Scientist: The target is a DUF3168 domain-containing protein: MNTFDIMDTWAQALVIDAELGALCTTAFGAPLKVFVGLDVAHEPEKKDAPYVCLQPAGDERGPEAEEHRWGIIIYFGVHVQAKPDKTANIVTEPAIVAMERQFAPAVMRVLAGTTCPPVVGEGTTHPAKGGYAERDMVVTVREPNVIGIGSDGWQ

The starting minibinder is: SEAEIRRVFSKIERILREAGGDADKFLEWAEENGLYDAVAEIAGASEANKQEFIEDVKIILEKRKGDDIEDVLRSFRRLLINFYHRLRR

The predicted pose of the binder on its target:
Amino acid sequence: MNTFDIMDTWAQALVIDAELGALCTTAFGAPLKVFVGLDVAHEPEKKDAPYVCLQPAGDERGPEAEEHRWGIIIYFGVHVQAKPDKTANIVTEPAIVAMERQFAPAVMRVLAGTTCPPVVGEGTTHPAKGGYAERDMVVTVREPNVIGIGSDGWQ
Amino acid sequence: SEAEIRRVFSKIERILREAGGDADKFLEWAEENGLYDAVAEIAGASEANKQEFIEDVKIILEKRKGDDIEDVLRSFRRLLINFYHRLRR
Repeated sequence: MNTFDIMDTWAQALVIDAELGALCTTAFGAPLKVFVGLDVAHEPEKKDAPYVCLQPAGDERGPEAEEHRWGIIIYFGVHVQAKPDKTANIVTEPAIVAMERQFAPAVMRVLAGTTCPPVVGEGTTHPAKGGYAERDMVVTVREPNVIGIGSDGWQ
Repeated sequence: SEAEIRRVFSKIERILREAGGDADKFLEWAEENGLYDAVAEIAGASEANKQEFIEDVKIILEKRKGDDIEDVLRSFRRLLINFYHRLRR
């Protein structure tokens, strides 16, 4: 198993998930787009939202490590047309709410249900502009480095 | 650390805004202000890795020629995040 095997598994899970697909249509008016690998020449843009972009990060493997660890950066993007809602002295930015309460949690639920679930790490949701919100998160996938367990299956 | 990334990114943002979208000015002022050395320091990067970062900066500047500064900054933020996490161990 390598980082690209993990990212391919995640991309397939993301594009086939019915609940995530319905969320993207209902909340954002477009299907989910998944990028495997960040190409600096062809980056995800506002017009590609809602999107997930998966980029390899550092990994840790070694004969003395108790487990293999693969680092992956997840870039999230959403775009909403709604204006900020103001109710009783509370002003709510809708793209940030959609990202934090709906999109990012739904993506992470799908990844958690795969055969290679991530361990959540640090993440930042950036300020929205023109209804476009972005988030990035570094996650780790772990596989125990044990001898004598069925080596042709994931453990 | 996230603090290191934010500090270096703030430097990128300042230089980019001062250059006013002029790619040649950005490249010149990035060198004069030690931007690439600062990036290499926080990521623990080799000279070869630093040169790779510089080349990616040039790709972004060419691709986003004439684009809004916020789009250029977005690309630079992703580049910095990717570079840092790929190398920092």

Colleague: Every structure and change in binding here is predicted rather than measured.

Scientist: Is Ile60Tyr + Lys63Tyr + Arg78Asp + Ile81Tyr beneficial for the binder?

Colleague: No, it is predicted to be very detrimental, with no reliable pose. Binder Arg78 pairs with target Glu43 and Glu134, which would probably repel aspartate. The tyrosines also add bulk at contact sites, so blame may be shared.

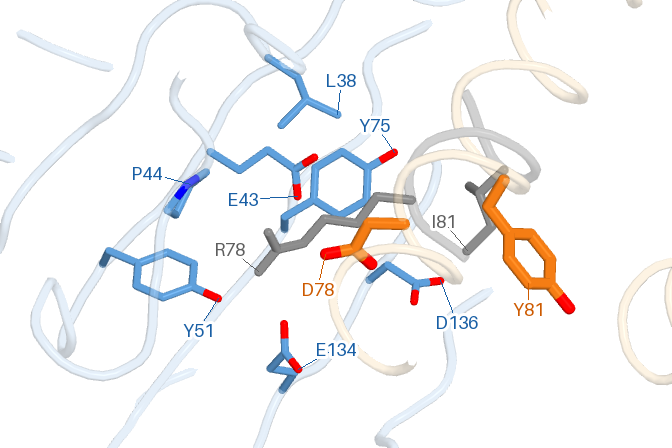
Arg78Asp and Ile81Tyr on the parent's pose near target Glu43, Glu134 and Asp136, with old side chains gray, new ones orange and target residues blue. The close-ups each come from a single predicted structure, whose polar contacts are dashed; only those that persist from model to model count as bonds in the text.

Scientist: Does Lys63Ile + Arg64Ala + Ser75His + Leu79Ile reduce the binder's hold?

Colleague: Yes, the predicted hold falls sharply, leaving its placement uncertain. The parent's Lys63 and Ser75 both bond to target Glu43, and removing positive charge beside that acid may contribute.

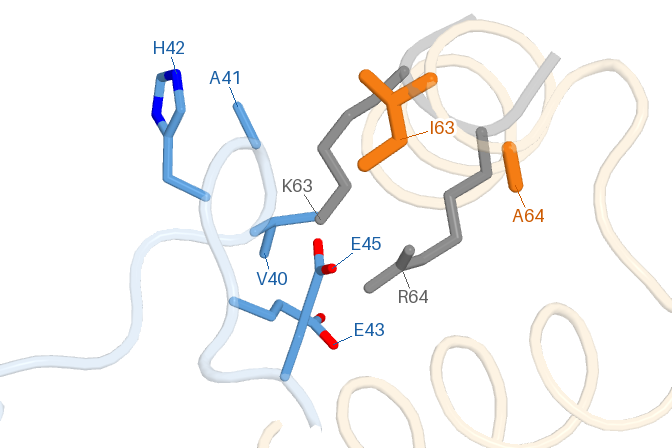
Lys63Ile and Arg64Ala near target Val40, Glu43 and Glu45.

Scientist: Is the Ile60Ser + Glu70His + Arg77Ala + Arg86Leu mutant worse than the parent?

Colleague: Yes, far worse in the prediction, with no convincing complex. Binder Ile60 rests against target Val40, and Arg77 bonds to target His126 and Glu134. Their short replacements probably cannot reach.

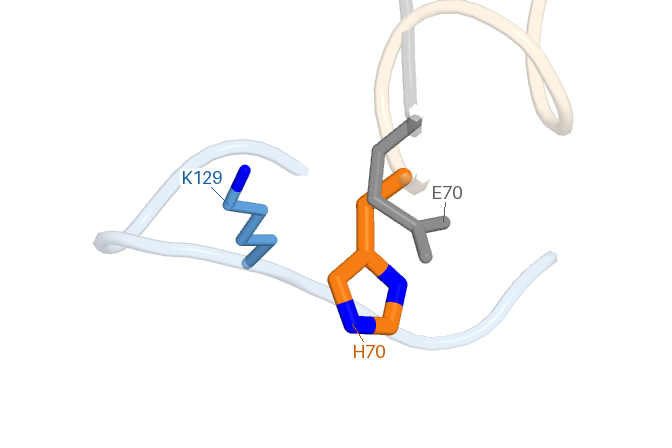
Glu70His beside target Lys129.

Scientist: Does binding get worse or better with Lys63Arg?

Colleague: Most likely neither, by the prediction. Arginine keeps lysine's bonds to the target's Val40 backbone and Glu43, and adds a salt bridge to Glu45 without evident benefit.

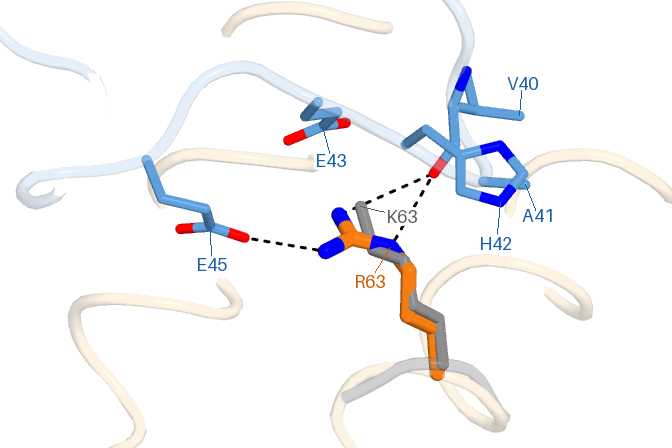
Lys63Arg near target Val40, Glu43 and Glu45.

Scientist: Imagine changing only Asn82Arg. How would affinity compare?

Colleague: Predicted affinity is lower. Asparagine hydrogen-bonds to Gln55 on a target strand, while arginine only lies against it, perhaps being too long for this spot.

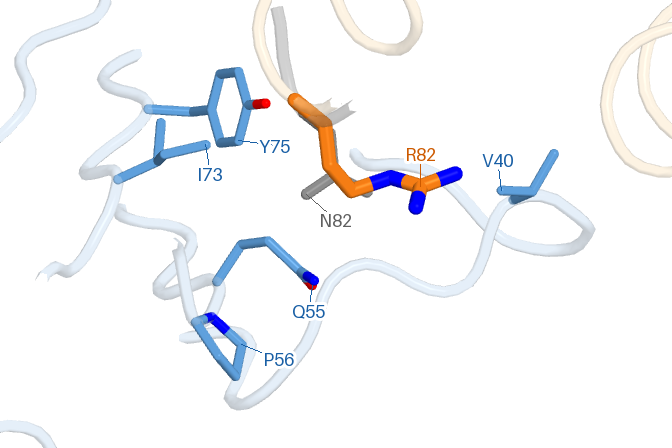
Asn82Arg near target Gln55, Ile73 and Tyr75.

Scientist: Can Arg74Met + Arg78Leu be regarded as beneficial?

Colleague: No, modelled binding is much poorer, and no dependable pose emerges. Both arginines, on the binder's fifth helix, pair with target Glu134, and Arg78 also hydrogen-bonds to target Tyr51 and the Pro44 backbone. Hydrophobic side chains cannot supply those bonds.

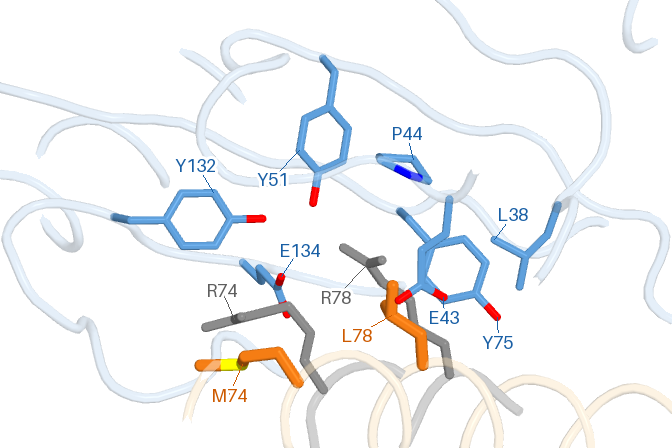
Arg78Leu and Arg74Met near target Glu43, Tyr51, Tyr132 and Glu134.

Scientist: Does Ile59Trp + Arg77Ser + His85Ile + Arg89His loosen the hold?

Colleague: Yes, greatly, according to the prediction. In the parent, Ile59 touches target Val40 and Ala41, Arg77 pairs with target Glu134, and His85 covers target Ile73 and Val138. The mutant cannot be placed reliably, so the culprit is unclear.

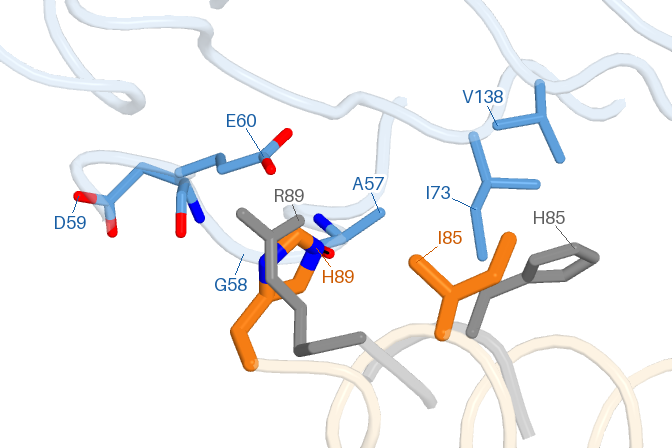
His85Ile and Arg89His near target Gly58, Glu60, Ile73 and Val138.

Scientist: Is Asp56Glu + Lys63Phe + Asn82Arg + Arg89Lys worse than the parent?

Colleague: Yes, it is predicted to be worse. Binder Lys89 gains a salt bridge to target Glu60, but Phe63 gives up the bonds to target Val40 and Glu43. Binder His85 loses its backbone bond to target Gly58, and Asn82Arg is unfavorable even alone.

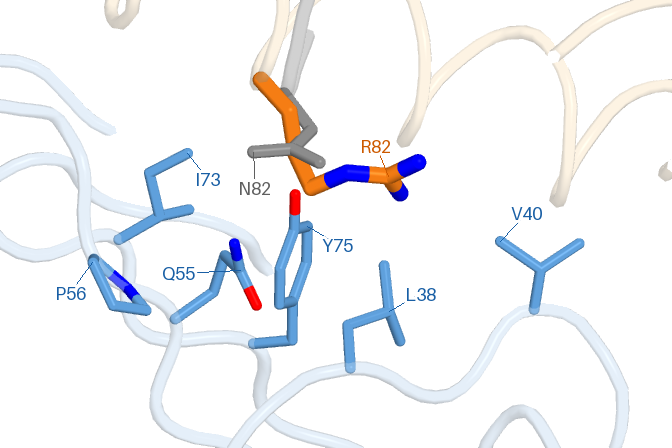
Asn82Arg near target Leu38, Gln55 and Ile73.

Scientist: Is binding worse or better with Arg77Val?

Colleague: Most likely worse, as modelled. Arginine bonds to target His126 and Glu134, whereas valine only grazes His126. This single mutation suggests the position needs reach and polar bonding.

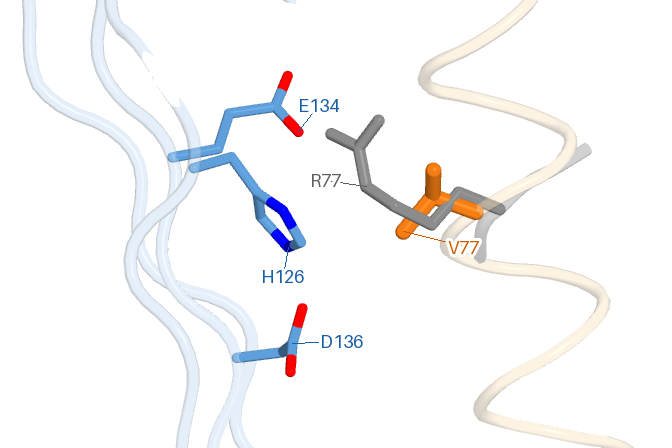
Arg77Val near target His126, Glu134 and Asp136.

Scientist: Suppose the binder differs only by Lys63Arg + Leu87Lys. How does affinity compare?

Colleague: Predicted affinity is higher, and this becomes the parent. Binder Arg63 again reaches target Glu45, but that alone changes little, which points to Leu87Lys or the combination. Neither residue at binder loop position 87 steadily touches the target, so contacts don't explain the gain.

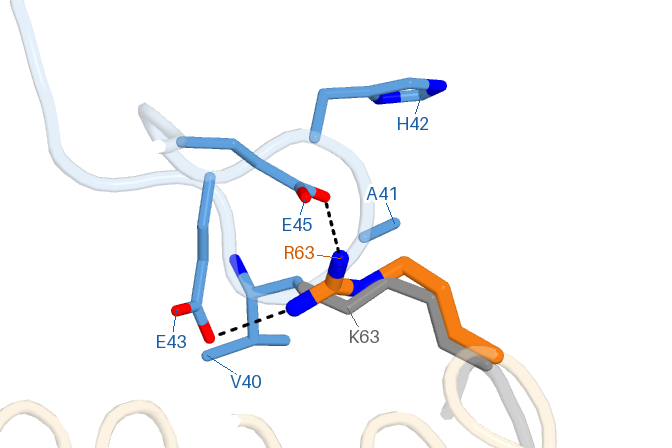
Lys63Arg beside target Ala41, Glu43 and Glu45.

Scientist: Is Asp68Arg + Lys87Arg beneficial?

Colleague: No, it is computed to be detrimental. Binder Asp68, in a loop, only brushes target Lys129, and arginine puts a like charge near it. Repulsion is plausible, though Lys87Arg, still without steady contact, could also matter.

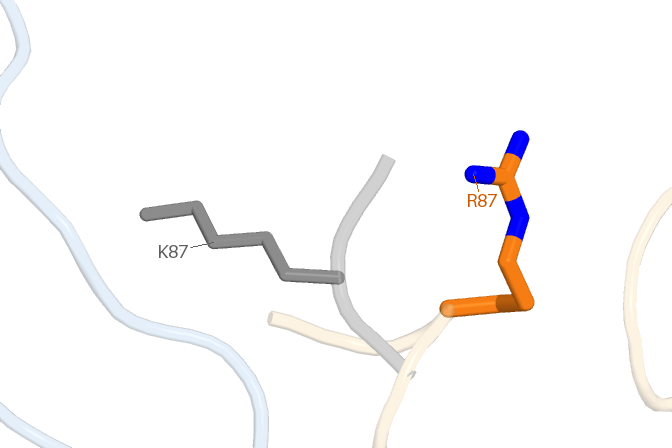
Lys87Arg with the parent laid onto the mutant's pose and no target residue close enough to draw.

Scientist: Does Asn82Ser weaken the hold?

Colleague: No, the predicted hold becomes firmer, and serine is carried forward. It keeps the hydrogen bond to target Gln55 while its backbone gains one to target Tyr75. Binder Glu70 also gains a salt bridge to target Lys129. A smaller side chain may let the helix settle better.

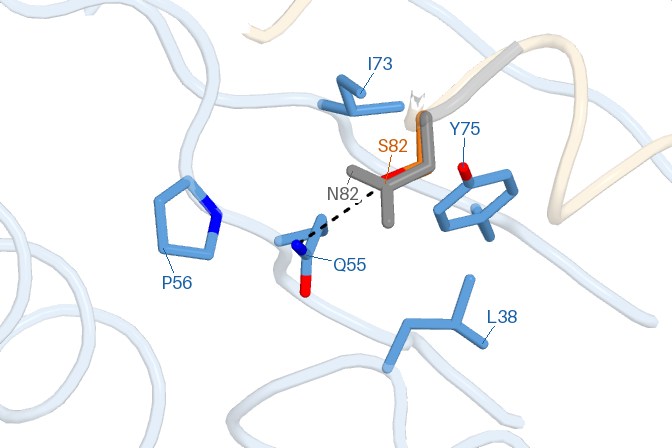
Asn82Ser near target Gln55 and Tyr75.

Scientist: Is Glu2Gln + Arg64His + Glu70Asp + Ile81Leu worse than this parent?

Colleague: Yes, predicted binding is worse. Binder His64 lacks arginine's salt bridges to target Glu43 and Glu45, a plausible cause. Leu81 keeps isoleucine's target neighbors, Ile73, Tyr75 and Asp136, but hydrogen bonds to target Tyr132 and Tyr75 disappear elsewhere.

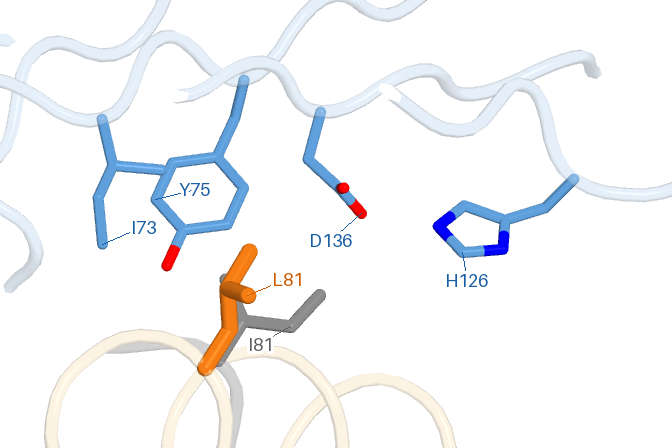
Ile81Leu near target Ile73, Tyr75 and Asp136.

Scientist: Does binding get worse or better with Arg63Leu + Arg77Leu + Arg78Leu + His85Lys?

Colleague: Far worse, the prediction says, with no trustworthy pose. The leucines remove charged partners of target Glu43, Glu45 and Glu134, probably leaving that acidic surface poorly matched.

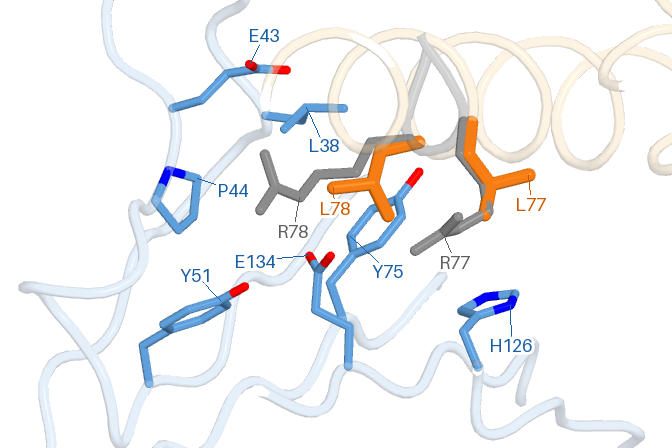
Arg78Leu and Arg77Leu on the parent's pose near target Glu43, His126 and Glu134.

Scientist: Imagine the parent with Glu2Gln + Ala38Glu + Glu70Asp + Arg88Gln. What happens to affinity?

Colleague: It is predicted to rise, making this the parent. In the binder's end loop, Arg88 hardly meets target Glu60, whereas glutamine lies along target Gly58, Asp59 and Glu60 and hydrogen-bonds to the Asp59 backbone. That may explain the gain, though no mutant isolates it. Binder Gln2 and Asp70 preserve contacts with target Thr124 and Lys129 respectively, Glu38 has no steady partner, and Ser82 loses its bond to target Gln55.

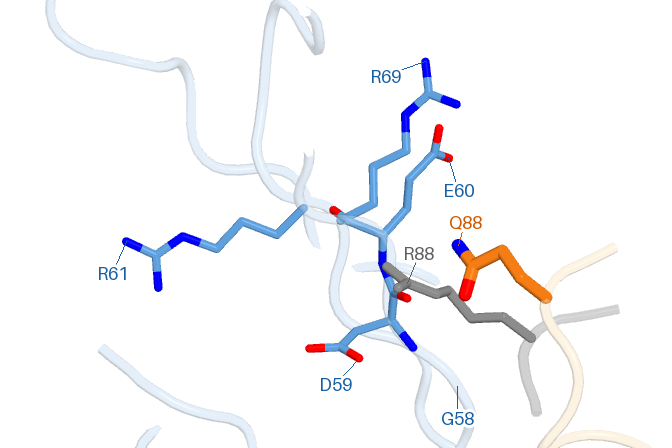
Arg88Gln near target Gly58, Asp59 and Glu60.

Scientist: Can Arg74Leu be considered beneficial?

Colleague: No, it is predicted to be inconsequential, so arginine stays. Leucine loses the bonds to target Glu134 and the Tyr132 backbone but still rests against both residues. Binder Arg78 gains packing nearby, which may compensate.

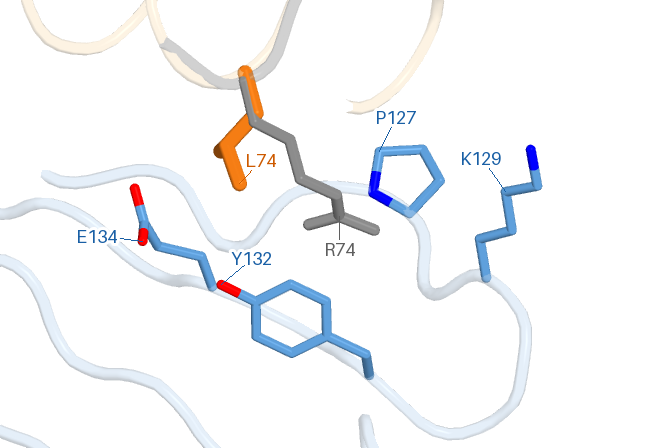
Arg74Leu near target Tyr132 and Glu134.

Scientist: Does Arg63Lys reduce the hold?

Colleague: No, the modelled hold is about the same, and the parent stays. Lysine loses the salt bridge to target Glu45 but keeps the bonds to target Val40 and Glu43, again suggesting that the extra bridge is dispensable.

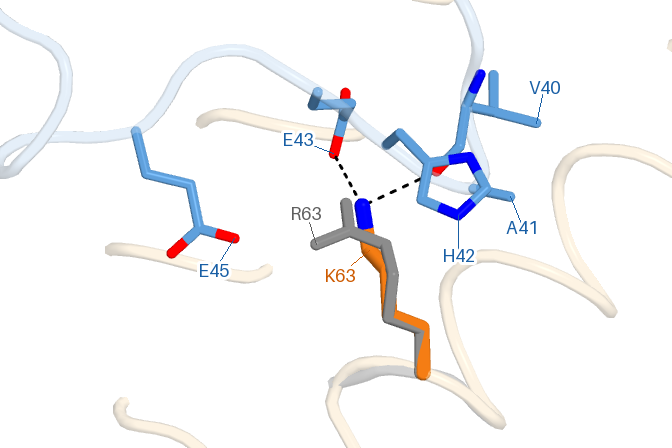
Arg63Lys near target Val40, Glu43 and Glu45.

Scientist: Which design is best overall?

Colleague: The one carrying Glu2Gln + Ala38Glu + Lys63Arg + Glu70Asp + Asn82Ser + Leu87Lys + Arg88Gln, predicted to bind far better than the start: SQAEIRRVFSKIERILREAGGDADKFLEWAEENGLYDEVAEIAGASEANKQEFIEDVKIILERRKGDDIDDVLRSFRRLLISFYHRKQR

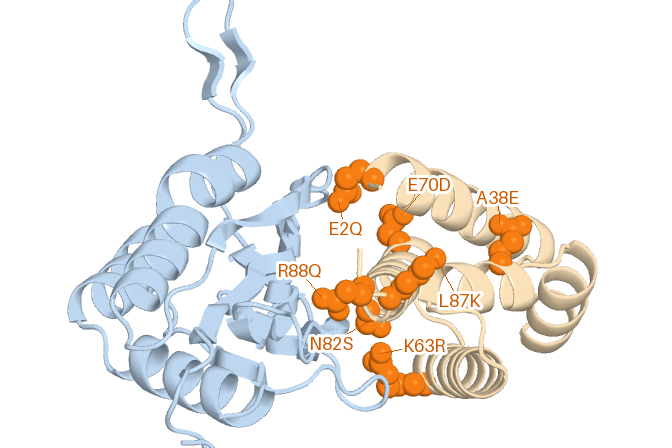
The final complex, with the target pale blue, the binder pale orange and side chains that differ from the start as orange spheres.

Scientist: What does this target want from a binder?

Colleague: The predictions favor positive side chains on the fourth and fifth helices, facing target Glu43, Glu45 and Glu134. Binder Arg77 has the most direct support, while Arg78 and Arg64 look important from their contacts and from combined mutations. Position 63 accepts lysine or arginine, and 74 tolerates leucine.

The favored binder also keeps Ile59 and Ile60 against target Val40, and Ile81 and His85 against the target's strands. It has a small polar serine at 82 and, less certainly, benefits from lysine at 87 and glutamine at 88. The predictions argue against valine at 77, arginine at 82, stripping several interface arginines together and, tentatively, positive charge beside target Lys129.